Client: The site on this bacterial S-adenosylmethionine decarboxylase proenzyme is mostly beta sheet, with greasy side chains interspersed among histidines and acids. How can a binder cover the first kind without leaving the others buried and unpaired?

The target sequence is: MSHVGVHCLIELYGCPHEYLDDHALIQRLLREAAENAGATWLGQCSHRFEPQGVTALGLLAESHITVHTWPELGYAAADCFTCGDQAVAEDACKYLARELKATRTTLVRIPRALGLMPAEIEGINPADAHMCTHTVEVEEYTDAAVHSGL

The starting minibinder, 92 residues long, is: GREERIIRRLFISIMASFDLYASMGRRGAELEEILRQAFRLLGELLRRAGPSPEEVEEMRRELERVVREEFPEREELYSRLLDEAFEIVEEQ

The predicted pose of the binder on its target:
Amino acid sequence: MSHVGVHCLIELYGCPHEYLDDHALIQRLLREAAENAGATWLGQCSHRFEPQGVTALGLLAESHITVHTWPELGYAAADCFTCGDQAVAEDACKYLARELKATRTTLVRIPRALGLMPAEIEGINPADAHMCTHTVEVEEYTDAAVHSGL
Amino acid sequence: GREERIIRRLFISIMASFDLYASMGRRGAELEEILRQAFRLLGELLRRAGPSPEEVEEMRRELERVVREEFPEREELYSRLLDEAFEIVEEQ
Repeated sequence: MSHVGVHCLIELYGCPHEYLDDHALIQRLLREAAENAGATWLGQCSHRFEPQGVTALGLLAESHITVHTWPELGYAAADCFTCGDQAVAEDACKYLARELKATRTTLVRIPRALGLMPAEIEGINPADAHMCTHTVEVEEYTDAAVHSGL
Repeated sequence: GREERIIRRLFISIMASFDLYASMGRRGAELEEILRQAFRLLGELLRRAGPSPEEVEEMRRELERVVREEFPEREELYSRLLDEAFEIVEEQ
């Protein structure tokens, strides 16, 4: 039995303060990231923090996309979970990195078996199931790799 | 049906995402409010899907099991938010 989905996490560094503190921009980019990657948008929740910073969560058909910003650090963290088509999650995260002008990113892919009993997954130790024993693939991109227009 | 499976997966995926970022500290109470809003939205989507009482009970039981087994560090928070979401489902 294979995993049920892939969780892509991306950290964005060197983003302009003004972009990360712009509540409406963050809301718009989150939806664009999902829709450009081919996901179906179901709805959104968001919050702008005092004195600065935004969190937005998009509900997608059978998945989600989330972004959290720390304008004071030039940093944002985003994640996208998808069932089946992992290119959707990765494409959405890369869209956010490009549009928020990140100069460096770190991308992690975590296979998830959420809601499955460990015995249904190839003899995985039950103590490891809640951790989703990570074989974590970490990729680091420089500004040239993210903004080269690949 | 199919809608219930989708919504169940959304609850779990959102809990997993929140679990990863909640340890970042200084936004805990504000992140909790965003999570509450998301759970309420999922509750409304589930209510609109029109599940039977048996389907509601089974989903509630399954989600409570997932919370206990997969997210023990936030069991109290997630259980409370699930209770709130299922109150919406049970409003007819």

Consultant: We can compare each mutant with its parent, the best design so far. All structures and effects here are modelled predictions, plausible but untested by experiment.

Client: What do R26K and R27K do in the binder's loop?

Consultant: Neither arginine has known contacts, since the starting design has no reliable placement on the target. Predicted binding is essentially unchanged, so the parent stays. The lysines keep the same charge, and the placement remains uncertain.

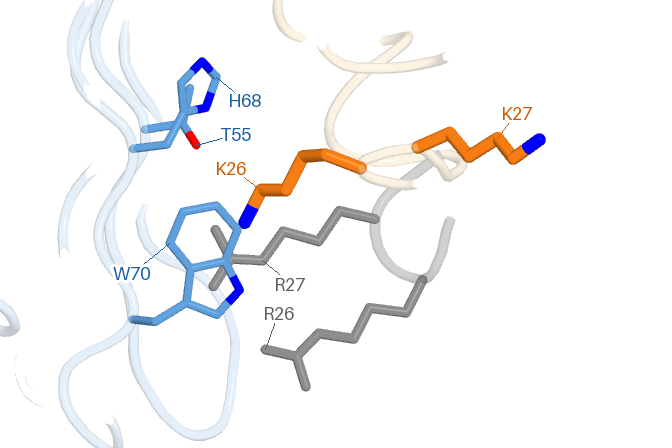
R26K and R27K near target Thr55, His68 and Trp70, with old side chains gray, new ones orange and target residues blue. These views use one predicted model apiece and draw its polar contacts as dashes; only those that persist from model to model count as bonds in the text.

Client: What about I6R and S13E, in helix 1?

Consultant: Again, the old contacts are unknown. This mutant is predicted to bind more tightly and becomes the parent. Arg6 hydrogen-bonds to the backbone of target Ala61, and Glu13 lies against target Phe81. These contacts may help settle the helix, though neither replacement can be credited alone.

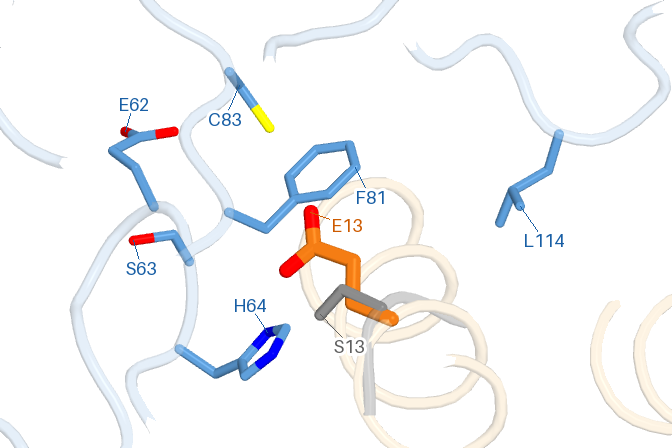
S13E beside target Ser63, His64 and Phe81.

Client: And F18W with L20M, further along that helix?

Consultant: Binder Phe18 rests on target Leu57, and Leu20 on target Leu9. Expected affinity stays level, so neither replacement is kept. Trp18 meets target His68 instead, Met20 adds target His7, and binder Ile34 loses target Ser46. The mutant seems merely to trade contacts.

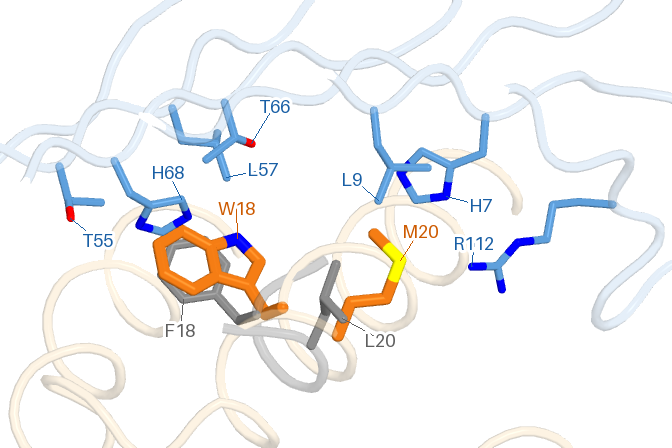
F18W and L20M among target His7, Leu9, Leu57 and His68.

Client: Suppose we combine E13D, L20F and Q37N.

Consultant: The old residues touch target Phe81, Leu9 and, from helix 2, Cys45, respectively. The mutant is predicted to bind about as tightly as the parent, which stands. Each new side chain keeps the same partner, suggesting some tolerance in size and shape.

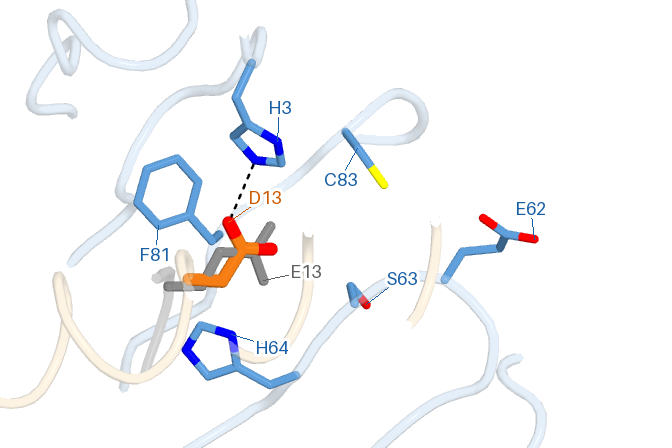
E13D near target Ser63, His64 and Phe81.

Client: How do R6S and E70Q fare?

Consultant: Binder Arg6 bonds to the backbone of target Ala61, while Glu70, in helix 3, grazes target Gly115. No real change in affinity is expected, and the parent remains. Ser6 has no lasting contact, and Gln70 reaches target Leu114. Either that backbone bond is worth little, or the new contact offsets its loss.

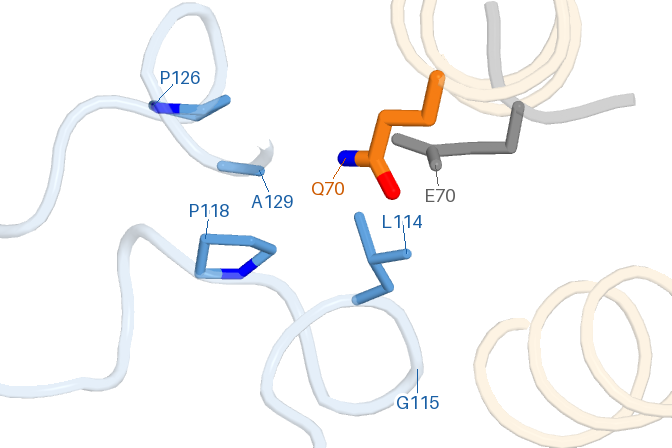
E70Q beside target Leu114 and Gly115.

Client: What happens with S17V and L42D?

Consultant: Binder Ser17 touches target His64 and hydrogen-bonds to target Asp79; Leu42, in helix 2, covers target Leu59. The pair is predicted to impair binding severely and is dropped. No dependable pose remains. Valine cannot replace the hydroxyl's bond, and aspartate puts charge against a greasy side chain, so either could be responsible.

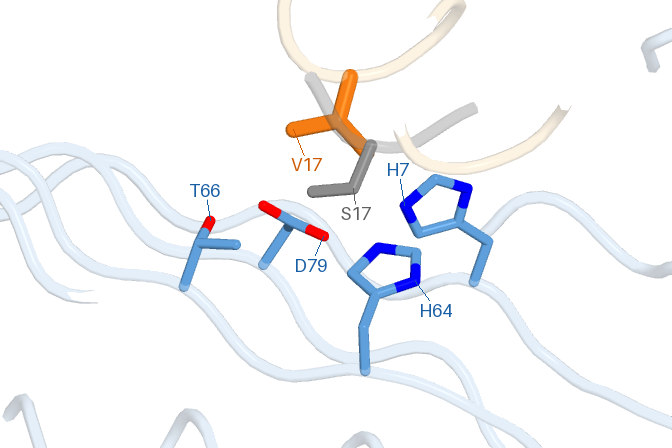
S17V near target His64, Thr66 and Asp79.

Client: Take R27M, E30S, I34S and E70Q together.

Consultant: Binder Arg27 lies against target Phe49 and Trp70 and bonds to the backbone of target Thr69. In helix 2, Glu30 touches target Phe49, and Ile34 covers target Cys45, Ser46, His47 and Thr55. Glu70 skims target Gly115. The combination is expected to reduce affinity, so it is set aside. Its placement is uncertain, plausibly because it gives up both the arginine's bond and the isoleucine's nonpolar bulk.

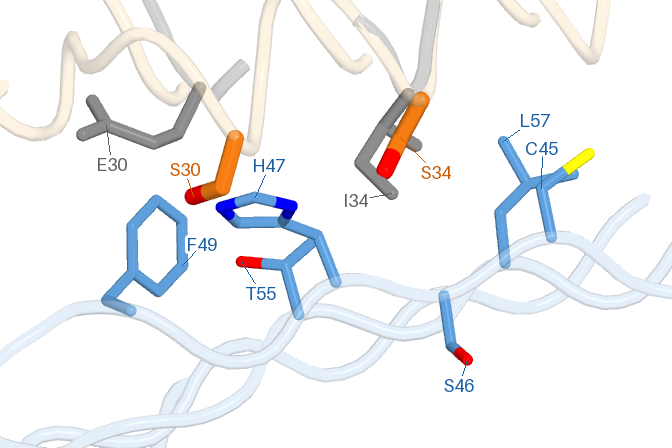
E30S and I34S, overlaid on the parent's pose, near target Cys45, His47, Phe49 and Thr55.

Client: What of I12A with L20Y?

Consultant: Binder Ile12 sits on target Leu114, and Leu20 on target Leu9. These replacements are predicted to improve binding, and both carry forward. Ala12 only brushes its partner, but Tyr20 spans target Leu9 and Ile110, and binder Glu13 gains a hydrogen bond to target Ser63. Tyrosine's reach may help, since phenylalanine here touches only target Leu9, though its effect is not isolated.

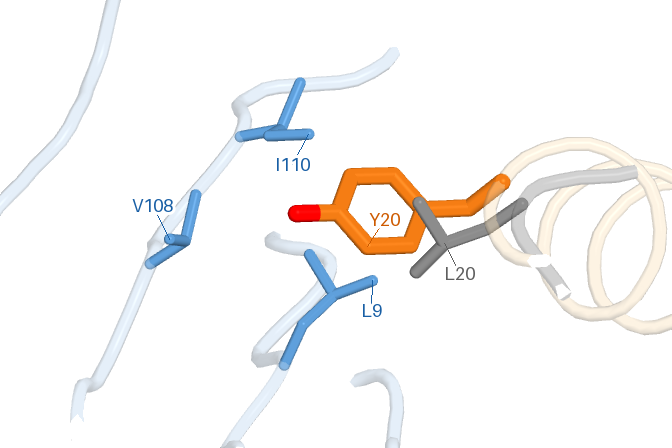
L20Y beside target Leu9, Val108 and Ile110.

Client: And E13S with I14V?

Consultant: Binder Glu13 hydrogen-bonds to target Ser63 and His64 and touches target Phe81; Ile14 contacts target Leu57 and His64. Predicted binding holds steady, leaving the parent in place. Ser13 retains target His64 and Phe81, Val14 keeps only target Leu57, and binder Tyr20 gains a bond to target Glu11. A small hydroxyl-bearing residue apparently suffices at position 13.

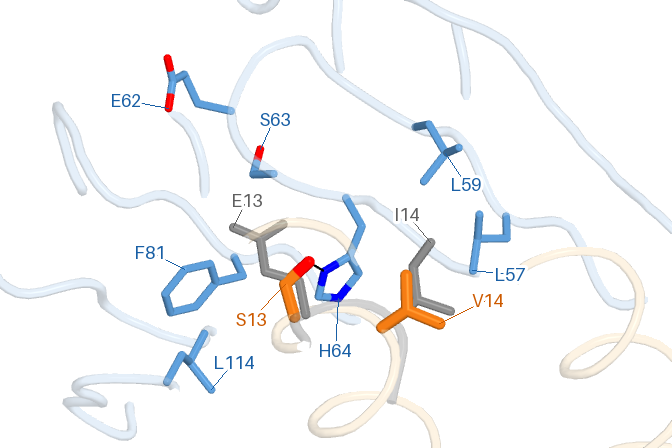
E13S and I14V near target Leu57, His64 and Phe81.

Client: How about L10I and V66S?

Consultant: Binder Leu10 rests on target Ser63, while Val66, in helix 3, just reaches target Leu114 and Gly115. The pair is expected to enhance affinity, giving a new parent. Ile10 covers target Glu62 as well as Ser63, and Ser66 makes no persistent contact. Binder Arg6 gains a salt bridge to target Glu62, and Leu41 picks up target Cys45. Isoleucine's branching may seat helix 1 better against this target loop.

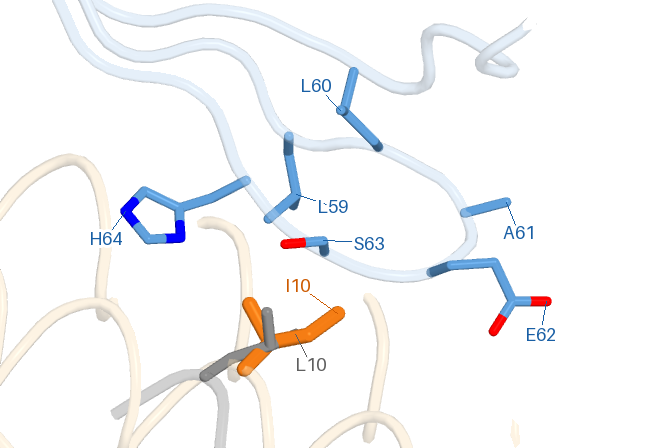
L10I beside target Ala61, Glu62 and Ser63.

Client: What follows from I14S and Y20V?

Consultant: Binder Ile14 lies on target Leu57 and His64, and Tyr20 on target Leu9. This mutant is predicted to bind far more weakly and is discarded. Both smaller residues make only glancing contacts. Binder Arg6 also loses its salt bridge, and Phe18 loses target Leu57 and Thr66, suggesting that the missing bulk loosens much of the helix.

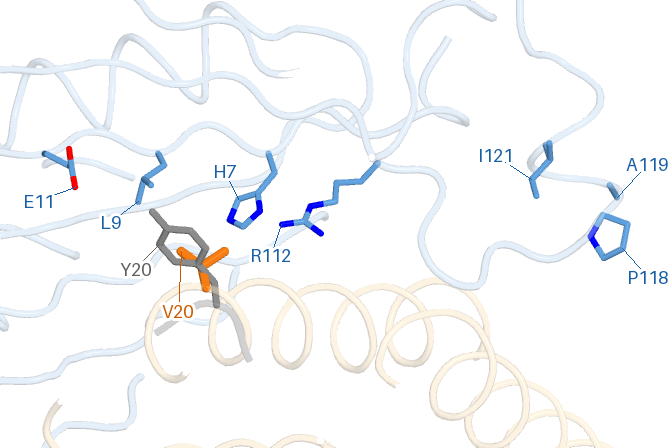
Y20V near target His7, Leu9 and Arg112.

Client: Consider G28R, L31D and L41M.

Consultant: Gly28, in the binder's loop, has no stable partner. In helix 2, Leu31 grazes target Phe49, Thr55 and His68, and Leu41 contacts target Cys45 and Leu59. Tighter binding is predicted, so all three are adopted. The pose shifts: Arg28 lies against target Phe49 and Trp70, Asp31 has no steady contact, Met41 adds target Gln44, and binder Ile34 gains target His47. Arginine's flat, charged tip suits aromatic rings, which may explain part of the gain.

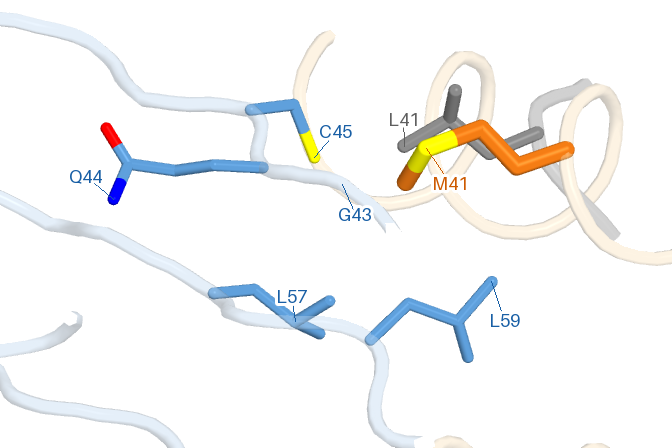
L41M beside target Gln44, Cys45 and Leu59.

Client: What do A38R and S66T bring?

Consultant: Binder Ala38, in helix 2, sits against target Leu57, and Ser66 lightly touches target Gly115 in this parent. The replacements are expected to reduce affinity sharply and are not retained. The mutant has no trustworthy pose. A long, charged arginine probably cannot fit where alanine does, whereas position 66 looks peripheral.

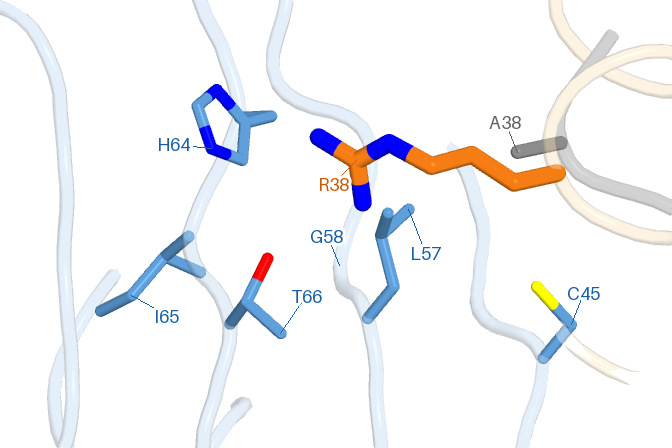
A38R, overlaid on the parent's pose, near target Cys45, Leu57 and His64.

Client: And E30G with I34V?

Consultant: Binder Glu30 now lacks a regular partner, while Ile34 covers target Cys45, Ser46, His47 and Thr55. The mutant is predicted to bind more tightly and takes over as parent. Gly30 skims target His47 and Phe49, and Val34 keeps all its partners except target Cys45. These contacts do not explain the improvement.

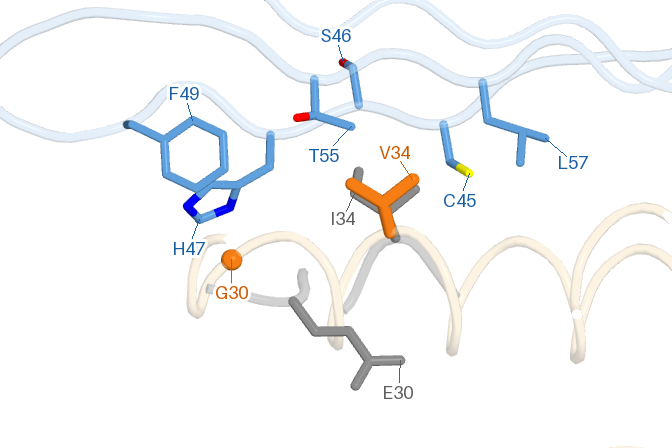
E30G and I34V near target Ser46, His47, Phe49 and Thr55.

Client: What is the effect of R9Y and R28D?

Consultant: Binder Arg9 forms a salt bridge with target Glu62. Arg28, besides its aromatic contacts, now hydrogen-bonds to target Thr55 and the backbone of target Val54 and Thr69. Much weaker binding is predicted, so both arginines stay. Tyr9 meets target Phe81, Asp28 disengages, and the pose shifts, taking binder Arg6 and Ile10 off target Glu62. New contacts, including a salt bridge from binder Glu13 to target Arg112, apparently cannot compensate for the lost anchoring.

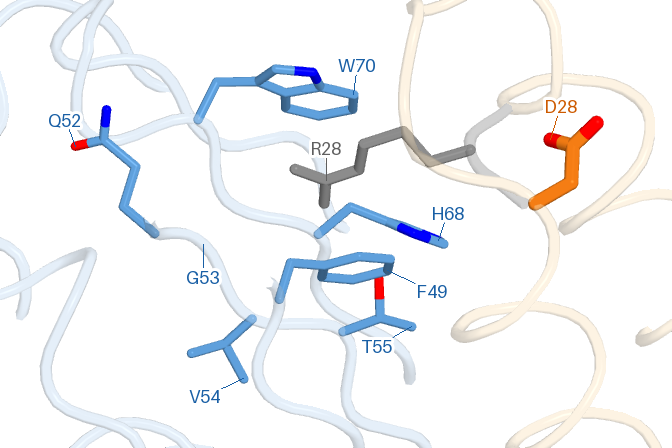
R28D near target Phe49, Val54, Thr55 and Trp70.

Client: How does a mutant with R5K, E13Y, R26M and V34F compare?

Consultant: Binder Arg5 has no consistent contact. Glu13 meets target Ser63 and Phe81, and Val34 target Ser46, His47 and Thr55. Arg26 pairs with target Glu11, lies on target Trp70 and Tyr75, and hydrogen-bonds to the latter. The set is predicted to impair binding greatly and is rejected. Lys5 stays free, while Tyr13 and Met26 keep packing but lose the polar bonds. Phe34 spreads onto target Cys45, Ala56 and Leu57, and binder Phe18 loses target Leu57 and Thr66. Crowding and lost bonds are both plausible causes.

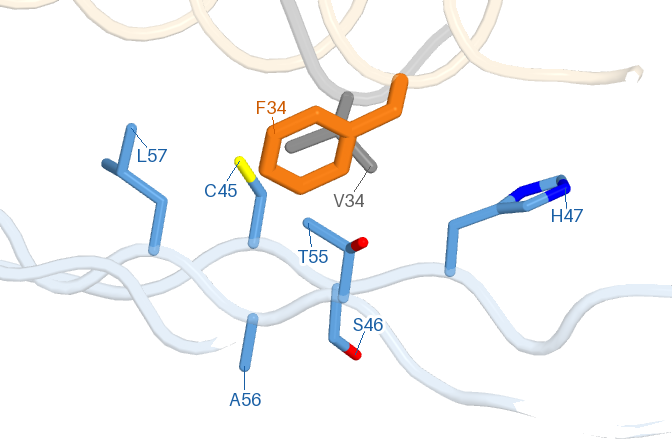
V34F among target Cys45, His47, Thr55 and Leu57.

Client: What about R6M and S17A?

Consultant: Binder Arg6 forms a salt bridge with target Glu62, and Ser17 bonds to target Asp79. Replacing them is expected to reduce affinity substantially, so the parent holds. Both new residues make only faint contact, binder Arg9 loses its salt bridge, and binder Glu13 its bond to target Ser63. Depriving the target's acids of partners is the likely cost. The neutral mutant containing R6S points toward Ser17, although that parent lacks the Arg6 salt bridge.

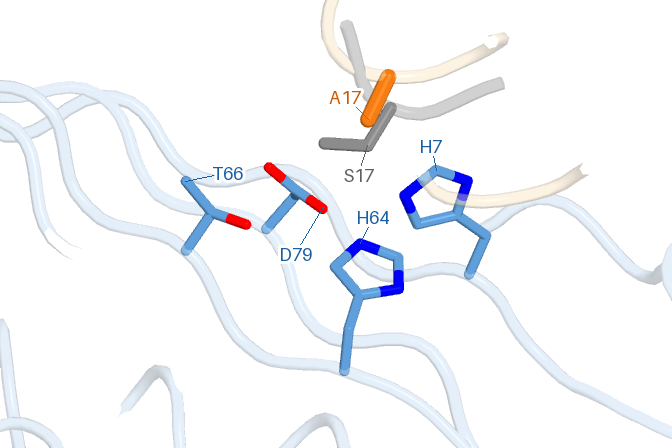
S17A beside target His64 and Asp79.

Client: And E13S, Y21H, A29E and R48E together?

Consultant: Binder Glu13 bonds to target Ser63 and touches target Phe81. Tyr21 contacts target His68, Ala77 and Asp79, hydrogen-bonding to the acid. Ala29 and Arg48, in helix 2, have no steady partners. The combination is predicted to improve binding and is kept. Ser13 bonds to target His64 through side chain and backbone, His21 retains target His68 and the Asp79 bond, and both new glutamates remain unengaged. Binder Arg6 loses its salt bridge but, with Ile10, gains target Ala61. Smaller polar residues may let helix 1 sit closer, though E13S brings no predicted gain when paired with I14V.

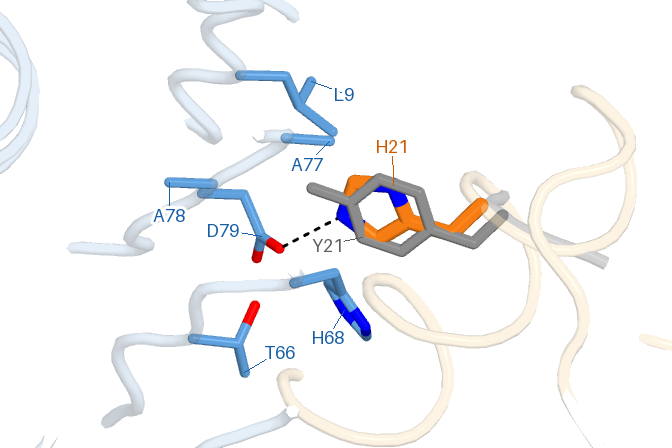
Y21H near target His68, Ala77 and Asp79.

Client: Which design comes out best overall?

Consultant: That mutant, which is predicted to bind far more tightly than the start and has a confidently modelled interface. Its sequence is: GREERRIRRIFASIMASFDYHASMGRRREGDEEVLRQAFRMLGELLREAGPSPEEVEEMRRELERSVREEFPEREELYSRLLDEAFEIVEEQ

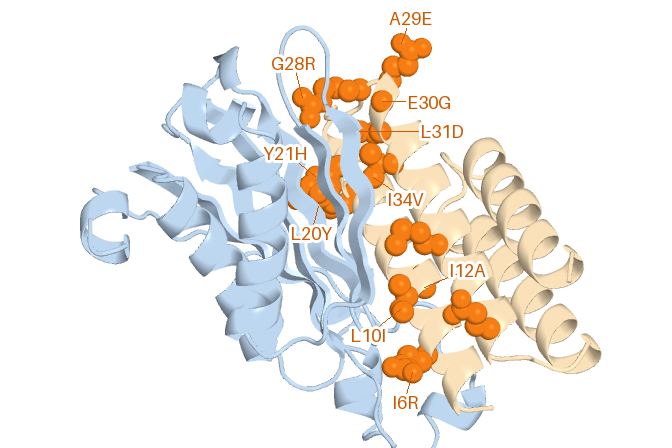
The final complex, with the target pale blue, the binder pale orange and side chains that differ from the start as orange spheres.

Client: So what does this target want from a binder?

Consultant: The predictions favor two helices across the sheet, matching its mixed chemistry, though grouped replacements leave individual roles inferred. Nonpolar binder residues Ile14, Phe18, Ala38, Met41 and Leu42 cover target Leu57 and Leu59. Ile10 fits against target Glu62 and Ser63, a moderately sized Val34 against target His47 and Thr55, and a large Tyr20 across target Leu9 and Ile110.

Polar groups are best given partners. Compact binder residues Ser13, Ser17 and His21 serve target His64 and Asp79. Binder Arg9 and Arg26 pair with target Glu62 and Glu11, while Arg28 combines backbone hydrogen bonds with packing against target Phe49 and Trp70.

The predictions disfavor mutants that remove those arginines or the hydroxyl at binder position 17, shrink 14 and 20 sharply, put serine or phenylalanine at 34, or bring charge to the target's leucines from 38 or 42.